# Changing a nanobody against an Arm DNA-binding domain

The target, from a Mucilaginibacter Arm DNA-binding domain-containing protein: MKTSQSFGVHFSIKKGREKEDGKTKVYASVTVNKEKVIIALPHFVNAESWDKGRGCVKVRLPEAKESNTYLEQVRFTITTY

The starting nanobody: QVQLQESGGGSVQPGGSLTLSCAASGYTFGIAAMGWFRQAPGKENEGVAAIAIILGFTTYADSVKGRFTISRDNAKDTVYLRMNSLKPEDTAIYYCASSNYYEGPNFEAKYWGQGTQVTVSS

This is the structural model for those sequences.
């Protein structure tokens, strides 16, 4: 039920933190009624492959299926917590 | 506001084991991380172990990896630190800490417990 309070899960990367292979860590932001919790995930993506607007790996890339499936599993876990 | 209460400290011989507990109360929905820091005499405070409360990920300082295990019981809002193969260098005051931001054992703690002494000596 979403009508009486705000809840959101958003995934992001931090630019400038890339390893030598161009990989960077993904963070989950969880917002509940304007309070924010941030969780660094043990998941790395190519920074060049990241879609900031959608909060996922660009969907046409070969690596997107595996990465974005993982992120949706994380979203499900957080949402049902 | 989050309150943290530690227990389980004490004295053991080298090679021994102890388990520390930390119970959280107050507004626990804002907790992303709980973990343990320690401060030995004459040394700076260091992060030992941390757990992402919602997702269950754990991280450890290199000095304790393979010997210490952090775990959680979310129904009780409690985390545990099981310390095995204890060495004299593990002697310190151990502090429970929590934060709304999880990123490794040296996370930026927002709330602290009172500390519990762990002593490892012959």
């Amino acid at each position: 039920m979403k009508t009486s309070q705000s809840f959101g899960v958003h995934f992001s990367i931090k630019k400038g933190r890339e390893k030598e292979d161009g990989k960077t860590k993904v963070y989950a932001s969880v917002t509940v009624n304007k309070e924010k919790v941030i969780i660094a995930l043990p998941h790395f993506v190519n920074a060049e492959s990241w879609d900031k607007g959608r909060g996922c790996v660009k969907v046409r890339l070969p690596e997107a299926k595996e990465s974005n499936t993982y992120l949706e599993q994380v979203r499900f876990t957080i949402t049902t917590y | 506001q989050v309150q943290l209460q530690e227990s389980g400290g004490g004295s053991v011989q080298p090679g021994g084991s102890l388990t520390l507990s930390c119970a959280a109360s107050g507004y626990t929905f804002g907790i992303a991380a709980m973990g343990w820091f320690r401060q030995a005499p004459g040394k700076e405070n260091e992060g030992v172990a941390a757990i992402a409360i919602i997702l269950g990920f754990t991280t450890y300082a290199d000095s304790v990896k393979g010997r210490f295990t952090i775990s959680r019981d979310n129904a009780k809002d409690t985390v545990y630190l099981r310390m095995n193969s204890l060495k004299p260098e593990d002697t310190a005051i151990y502090y429970c800490a929590s934060s709304n931001y999880y990123e490794g054992p040296n996370f930026e703690a927002k709330y602290w417990g009172q500390g519990t002494q762990v002593t490892v000596s012959s």

The site combines a target strand, running from E35 to A40, with a neighbouring helix bearing Y70, V74, T77 and I78. The nanobody's CDR3 pairs with the strand through backbone hydrogen bonds, CDR2 lies against I39 and the helix, and CDR1 sits near E35 and V37.

Every structure here is a prediction, and every effect on binding comes from scoring a modelled interface rather than from measurement. Each candidate is compared with the parent sequence, the best design up to that point. Numbering is sequential along each chain, and changes always refer to the binder.

## F57Y + Y101I + A109P

F57 in CDR2 rests on target L41 and P42. In CDR3, Y101 hydrogen-bonds to target K14 and packs against target Y27 and I38, while A109 makes no steady contact.

Predicted affinity increases, and this candidate becomes the parent sequence. Y57 keeps the ring contacts, reaches I39 and hydrogen-bonds to target Y70. I101 retains only I38, and P109 stays off the interface. The added hydroxyl is a plausible contributor, but the changes cannot be separated.

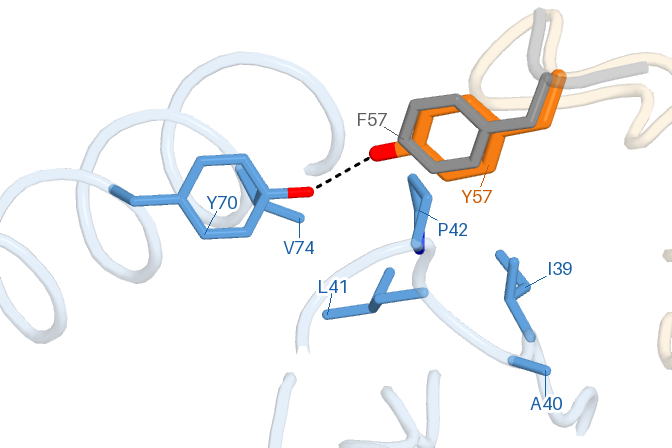
F57Y near target L41, P42 and Y70, with the old side chain gray, the new one orange and target residues blue. Throughout, dashed lines are the polar contacts of just the one model drawn; the discussion ignores those that don't recur across predictions.

## Y102R

Y102 in CDR3 pairs its backbone with target I38 and A40 and lays its side chain on I39.

The candidate is far inferior by the score, and the model cannot place it reliably. Arginine could in principle make the same backbone bonds, so the likely problem is a flexible, charged group replacing a ring on hydrophobic I39.

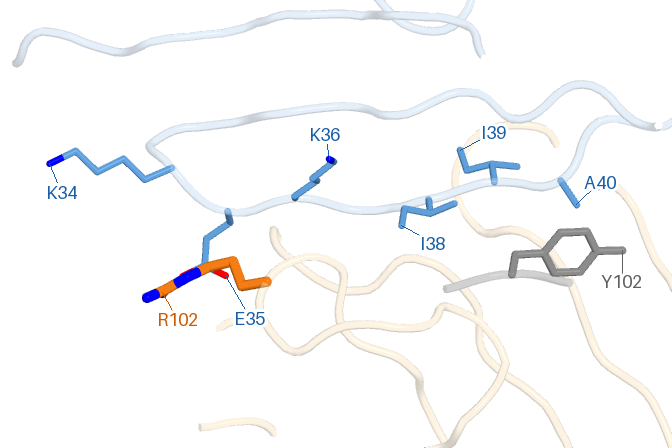
Y102R, laid onto the parent's pose, beside target I38, I39 and A40.

## G30R

G30 in CDR1 only grazes target V37.

This change is predicted to boost binding and is carried forward. R30 packs against target Y81, an aromatic partner that suits arginine's long chain and flat guanidinium. The surroundings shift too: binder I31 gains target E35 and A52 gains I39, while binder Y27, A32 and I54 lose their packing on E35, V37 and I39, respectively. The benefit may partly reflect this reseating.

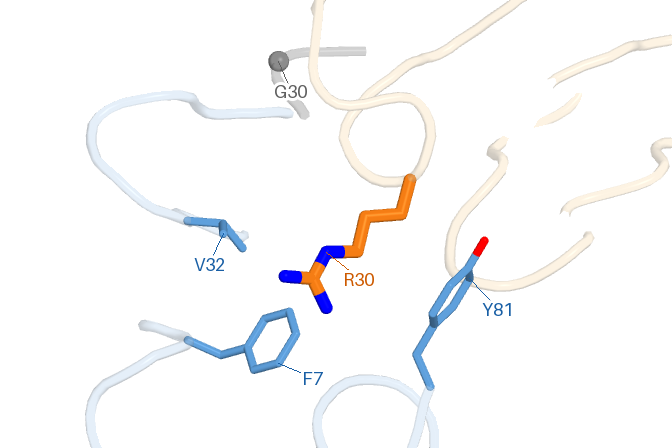
G30R near target F7, V32 and Y81, with the old binder laid onto the new pose.

## T28D + R30V + I31L

In CDR1, T28 hydrogen-bonds to target E35, R30 leans on Y81, and I31 nestles among target V30, V32, E35, K36 and V37.

Predicted affinity is lower. The new valine still touches Y81, but D28 puts a negative charge beside E35, L31 finds no steady contact, and binder A52 leaves I39. Repulsion and lost packing could both contribute.

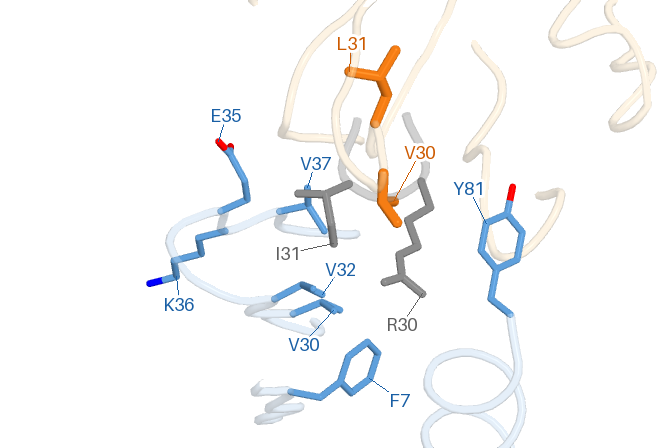
I31L and R30V, with target V32, E35, V37 and Y81.

## R30G + Y57F + I101P

R30 contacts target Y81, Y57 contacts L41, P42 and Y70, and I101 only brushes V37 and I38.

Predicted affinity decreases sharply, leaving no reliable pose. Two changes restore starting residues, which makes the proline a suspect: it could distort CDR3 between the strand-pairing residues N100 and Y102. This candidate does not isolate it, however.

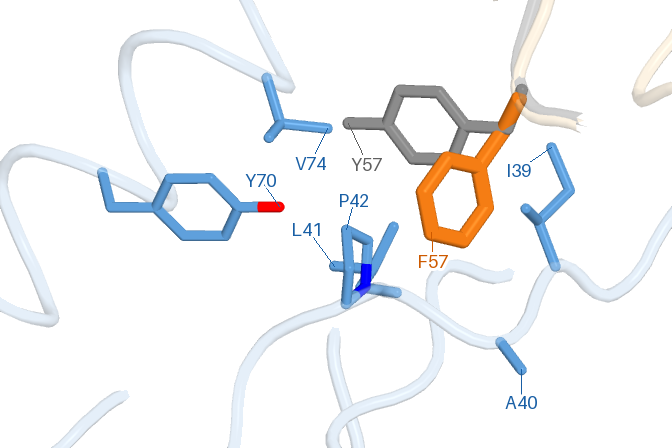
Y57F, laid onto the parent's pose, near target L41, P42 and Y70.

## I54W

I54 in CDR2 packs against target I78 and Y81.

By the score, tryptophan is far inferior. It keeps those partners and adds F7 and I39, but binder A52 loses I39, I31 loses E35, and framework N74 loses its hydrogen bond to Y81. Binder R30 now forms a salt bridge with E35. The bulky ring probably wins its contacts by displacing its neighbours.

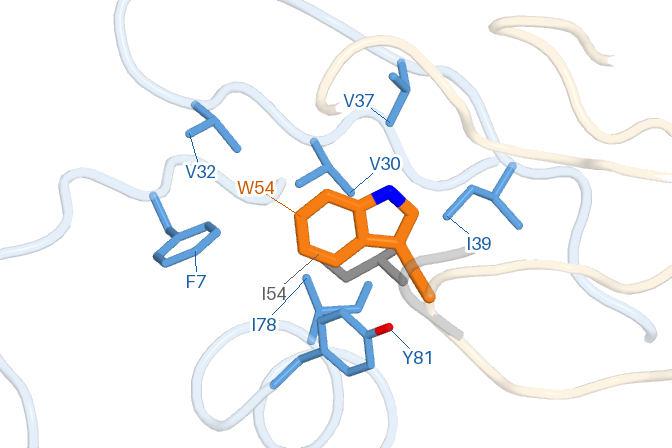
I54W among target F7, I39, I78 and Y81.

## R30K

The parent's R30 lies against target Y81.

Lysine is predicted to diminish binding. It packs on E35 instead, and binder A32 and I54 regain their starting contacts as A52 leaves I39. Positive charge alone is apparently insufficient, and arginine's shape may matter.

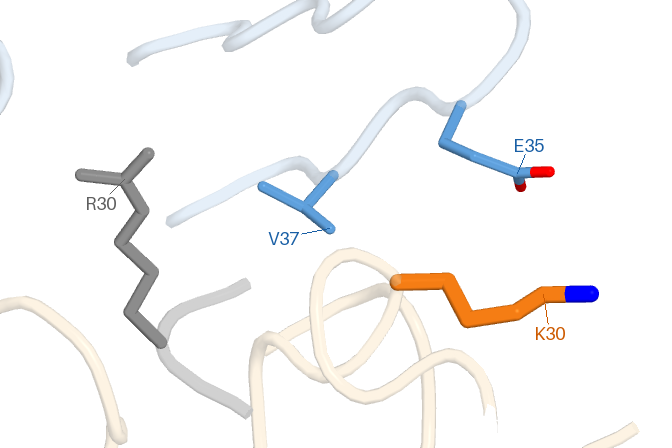
R30K near target E35 and V37, with the old binder laid onto the new pose.

## I31S

I31 is CDR1's hydrophobic contact with the patch around target V32 and V37.

Predicted affinity is much lower. Serine makes no steady contact, probably being too small and polar for this patch. Binder A52 loses I39, and an R30 salt bridge to target E35 does not compensate.

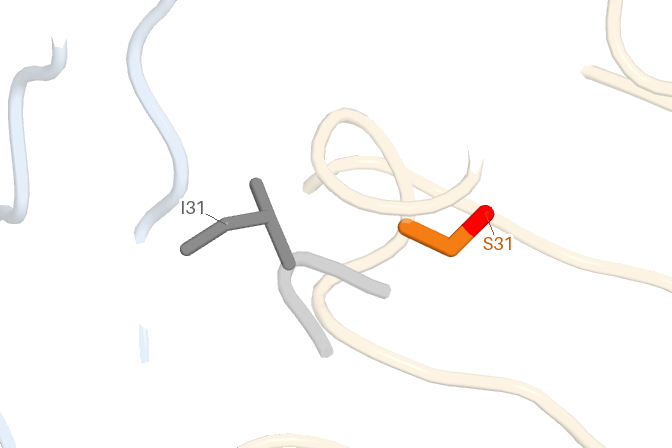
I31S, with the old binder laid onto the new pose and no target residue close enough to draw.

## Y57N

Y57 covers target L41 and P42 and hydrogen-bonds to Y70.

The candidate is far inferior by the score, and its placement becomes uncertain. Asparagine can form hydrogen bonds, but it lacks the reach and broad surface of tyrosine or the original phenylalanine, suggesting that the ring matters.

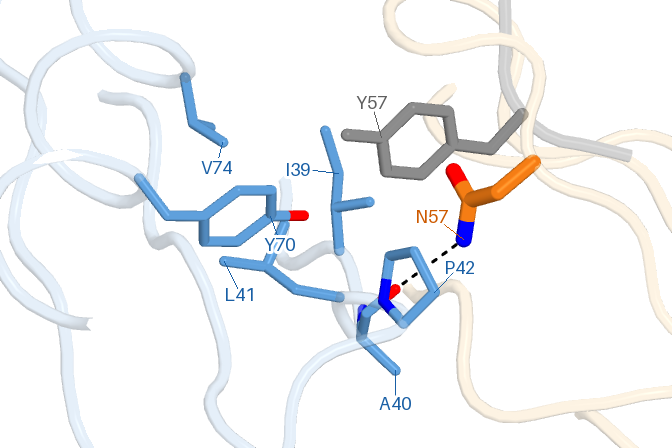
Y57N beside target L41, P42 and Y70.

## I31R

Binder I31 touches the target's valine patch as well as acidic E35.

With arginine, predicted affinity decreases steeply. R31 finds no steady partner, and it is R30 that pairs with E35. The A52 contact with target I39 and the N74 bond to Y81 both go. Length evidently does not replace compact hydrophobic packing.

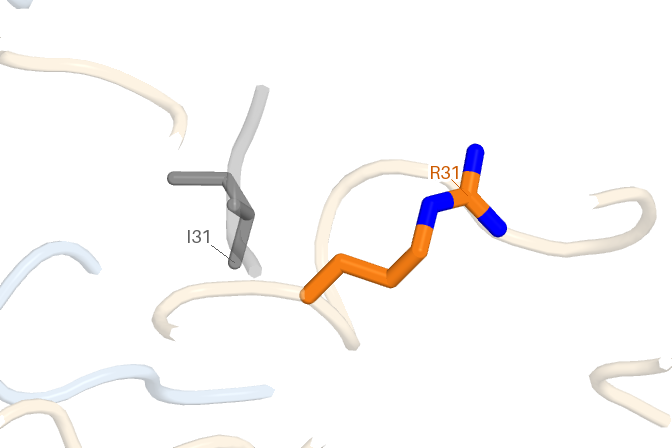
I31R, with the old binder laid onto the new pose and no target residue within drawing range.

## Y27E

The binder's Y27, in CDR1, makes only glancing contact with target E35.

Glutamate is predicted to diminish binding greatly. It has no steady target contact, and binder F29 and R30 take over E35 from I31. Repulsion from E35 or lost support for the loop could be responsible, though the contacts establish neither.

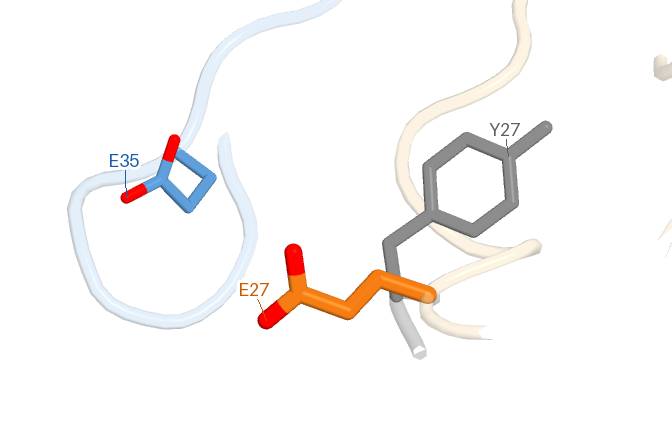
Binder Y27E near target E35.

## A32N + L55Q + I101V

Binder A32 and I101 lie lightly against the target strand, whereas L55 in CDR2 sits among target I39, V74, T77 and I78.

Predicted affinity is far lower, with no dependable pose. A polar amide in leucine's largely hydrophobic seat is the most obvious concern, but the other changes may share the cost.

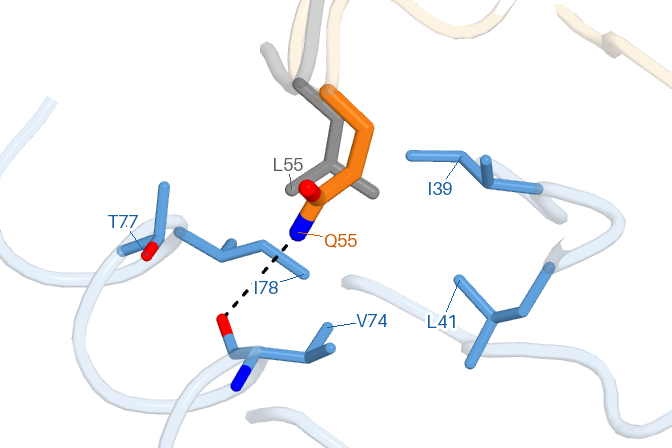
L55Q among target I39, V74, T77 and I78.

## L55I

L55 spans the gap between target I39 on the strand and V74, T77 and I78 on the helix.

The isomer is inferior by the score. I55 keeps I39 and I78 but loses V74 and T77. Branching closer to the backbone probably prevents it from reaching across the helix.

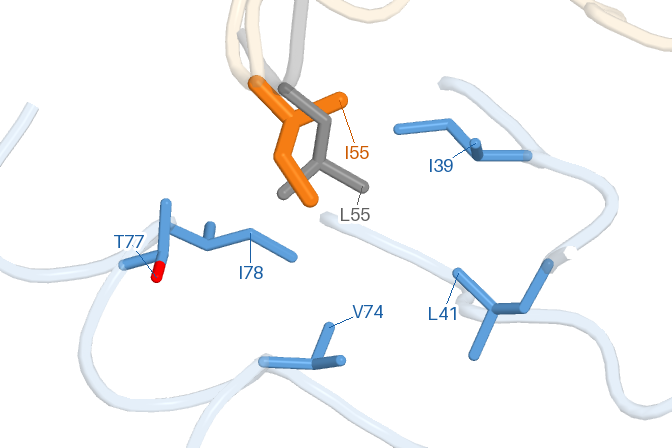
L55I between target I39 and the helix residues V74, T77 and I78.

## R30N

R30 supplies CDR1's contact with target Y81.

A large decrease in predicted affinity follows. Like lysine, asparagine settles on E35 instead, and binder A52 leaves I39. Binder E103 also loses its packing on A40. The short amide seems unable to hold the arrangement that arginine supports.

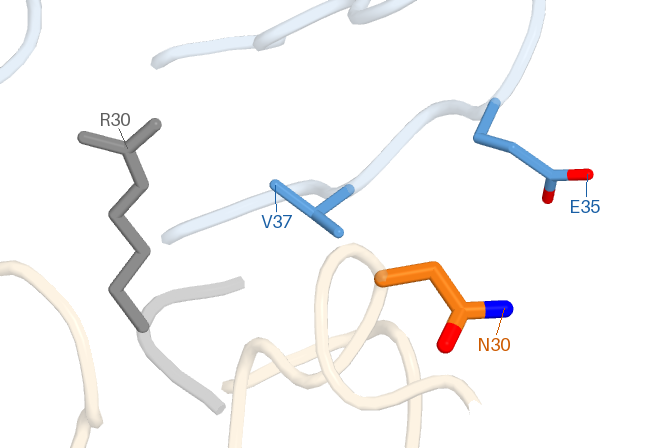
R30N near target E35 and V37, with the old binder laid onto the new pose.

## I53F

I53 in CDR2 just skims target Y81.

Phenylalanine is predicted to diminish binding severely. It gets no better hold on Y81, while binder N74 loses its bond to that residue, A52 loses I39, and R30 pairs with E35. The cost looks indirect, perhaps from crowding between the binder's loops.

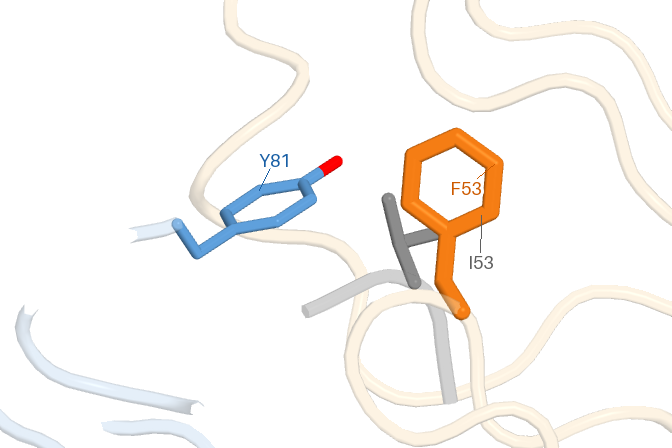
I53F beside target Y81.

## I31T

I31 packs into the target surface formed by V30, V32 and E35 to V37.

Predicted affinity decreases, though less than with serine or arginine. T31 only brushes V37, and binder A52 again loses I39. Threonine keeps isoleucine's branching and some nonpolar surface, which may soften the loss.

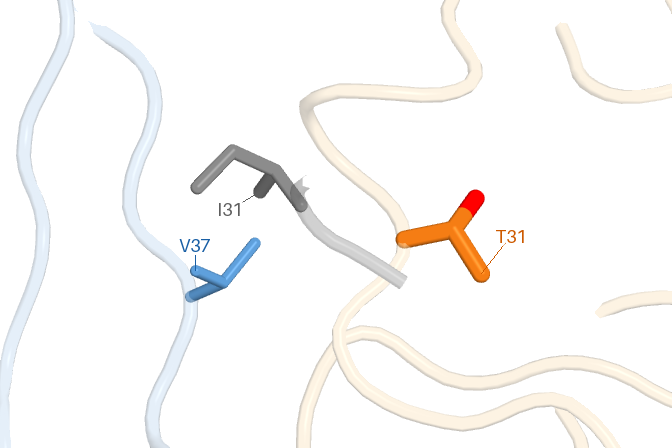
I31T near target V37, with the old binder laid onto the new pose.

## A32S

Binder A32 sits at the margin of the interface, grazing target V37.

Serine is superior by the score, and this candidate becomes the parent sequence. S32 touches V37 just as lightly and makes no new target bond, so the contacts leave the gain unexplained.

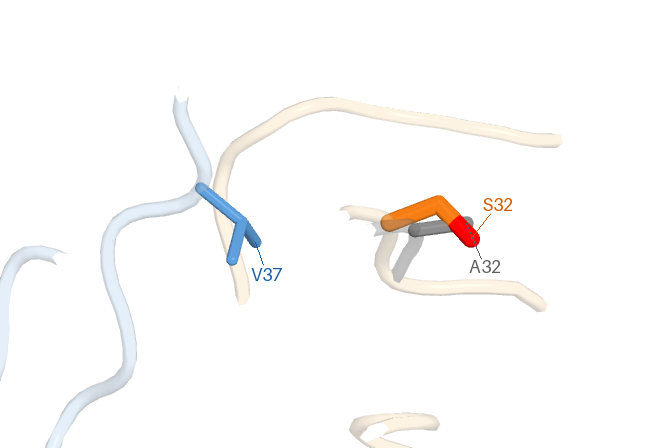
A32S beside target V37.

## A52S

A52 in CDR2 rests its methyl group on target I39.

Here serine gives a much lower predicted affinity. It hardly contacts I39, binder T28 loses its hydrogen bonds to E35, and I31 loses K36, although N100 and I101 gain contacts along the strand. A hydroxyl probably fits poorly against this nonpolar surface.

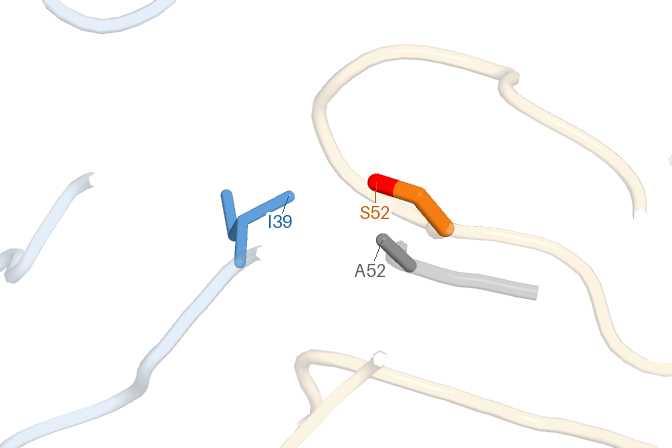
A52S beside target I39.

## The final design

The best design overall is the A32S candidate: QVQLQESGGGSVQPGGSLTLSCAASGYTFRISAMGWFRQAPGKENEGVAAIAIILGYTTYADSVKGRFTISRDNAKDTVYLRMNSLKPEDTAIYYCASSNIYEGPNFEPKYWGQGTQVTVSS

It carries G30R + A32S + F57Y + Y101I + A109P and is far superior to the start by the score, although its predicted interface is only moderately confident. In this model Y57 still covers target L41 and P42, but the bond to Y70 is absent.

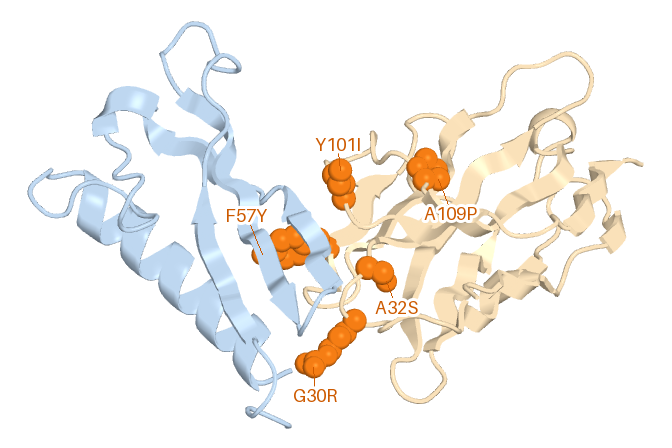
The final complex, target pale blue and binder pale orange, with side chains that differ from the start as orange spheres.

## What this target wants

The predictions favor a binder that pairs with the target strand and covers the hydrophobic surface beside it. Binder N100 and Y102 supply the backbone bonds to I38 and A40. Around target I39, the preferred residues are a small nonpolar alanine at 52, leucine at 55 to reach the helix, and tyrosine at 102. An aromatic ring at 57 suits L41 and P42.

In CDR1, the predictions favor isoleucine at 31 for the valine patch, arginine at 30 against target Y81 and, for unclear reasons, serine at 32. Polar contacts complete the modelled interface, though none is tested alone: binder T28 with target E35, N74 with Y81, and E103 with target R17 and Y27.

The predictions disfavor large aromatics at 53 and 54, polar or charged replacements at 31, 52 and 102, loss of the ring at 57, and probably acidic residues near target E35. Extra contacts are not enough in themselves: every candidate in which R30 gains a salt bridge to E35 also loses A52's packing on I39 and has a far lower predicted affinity.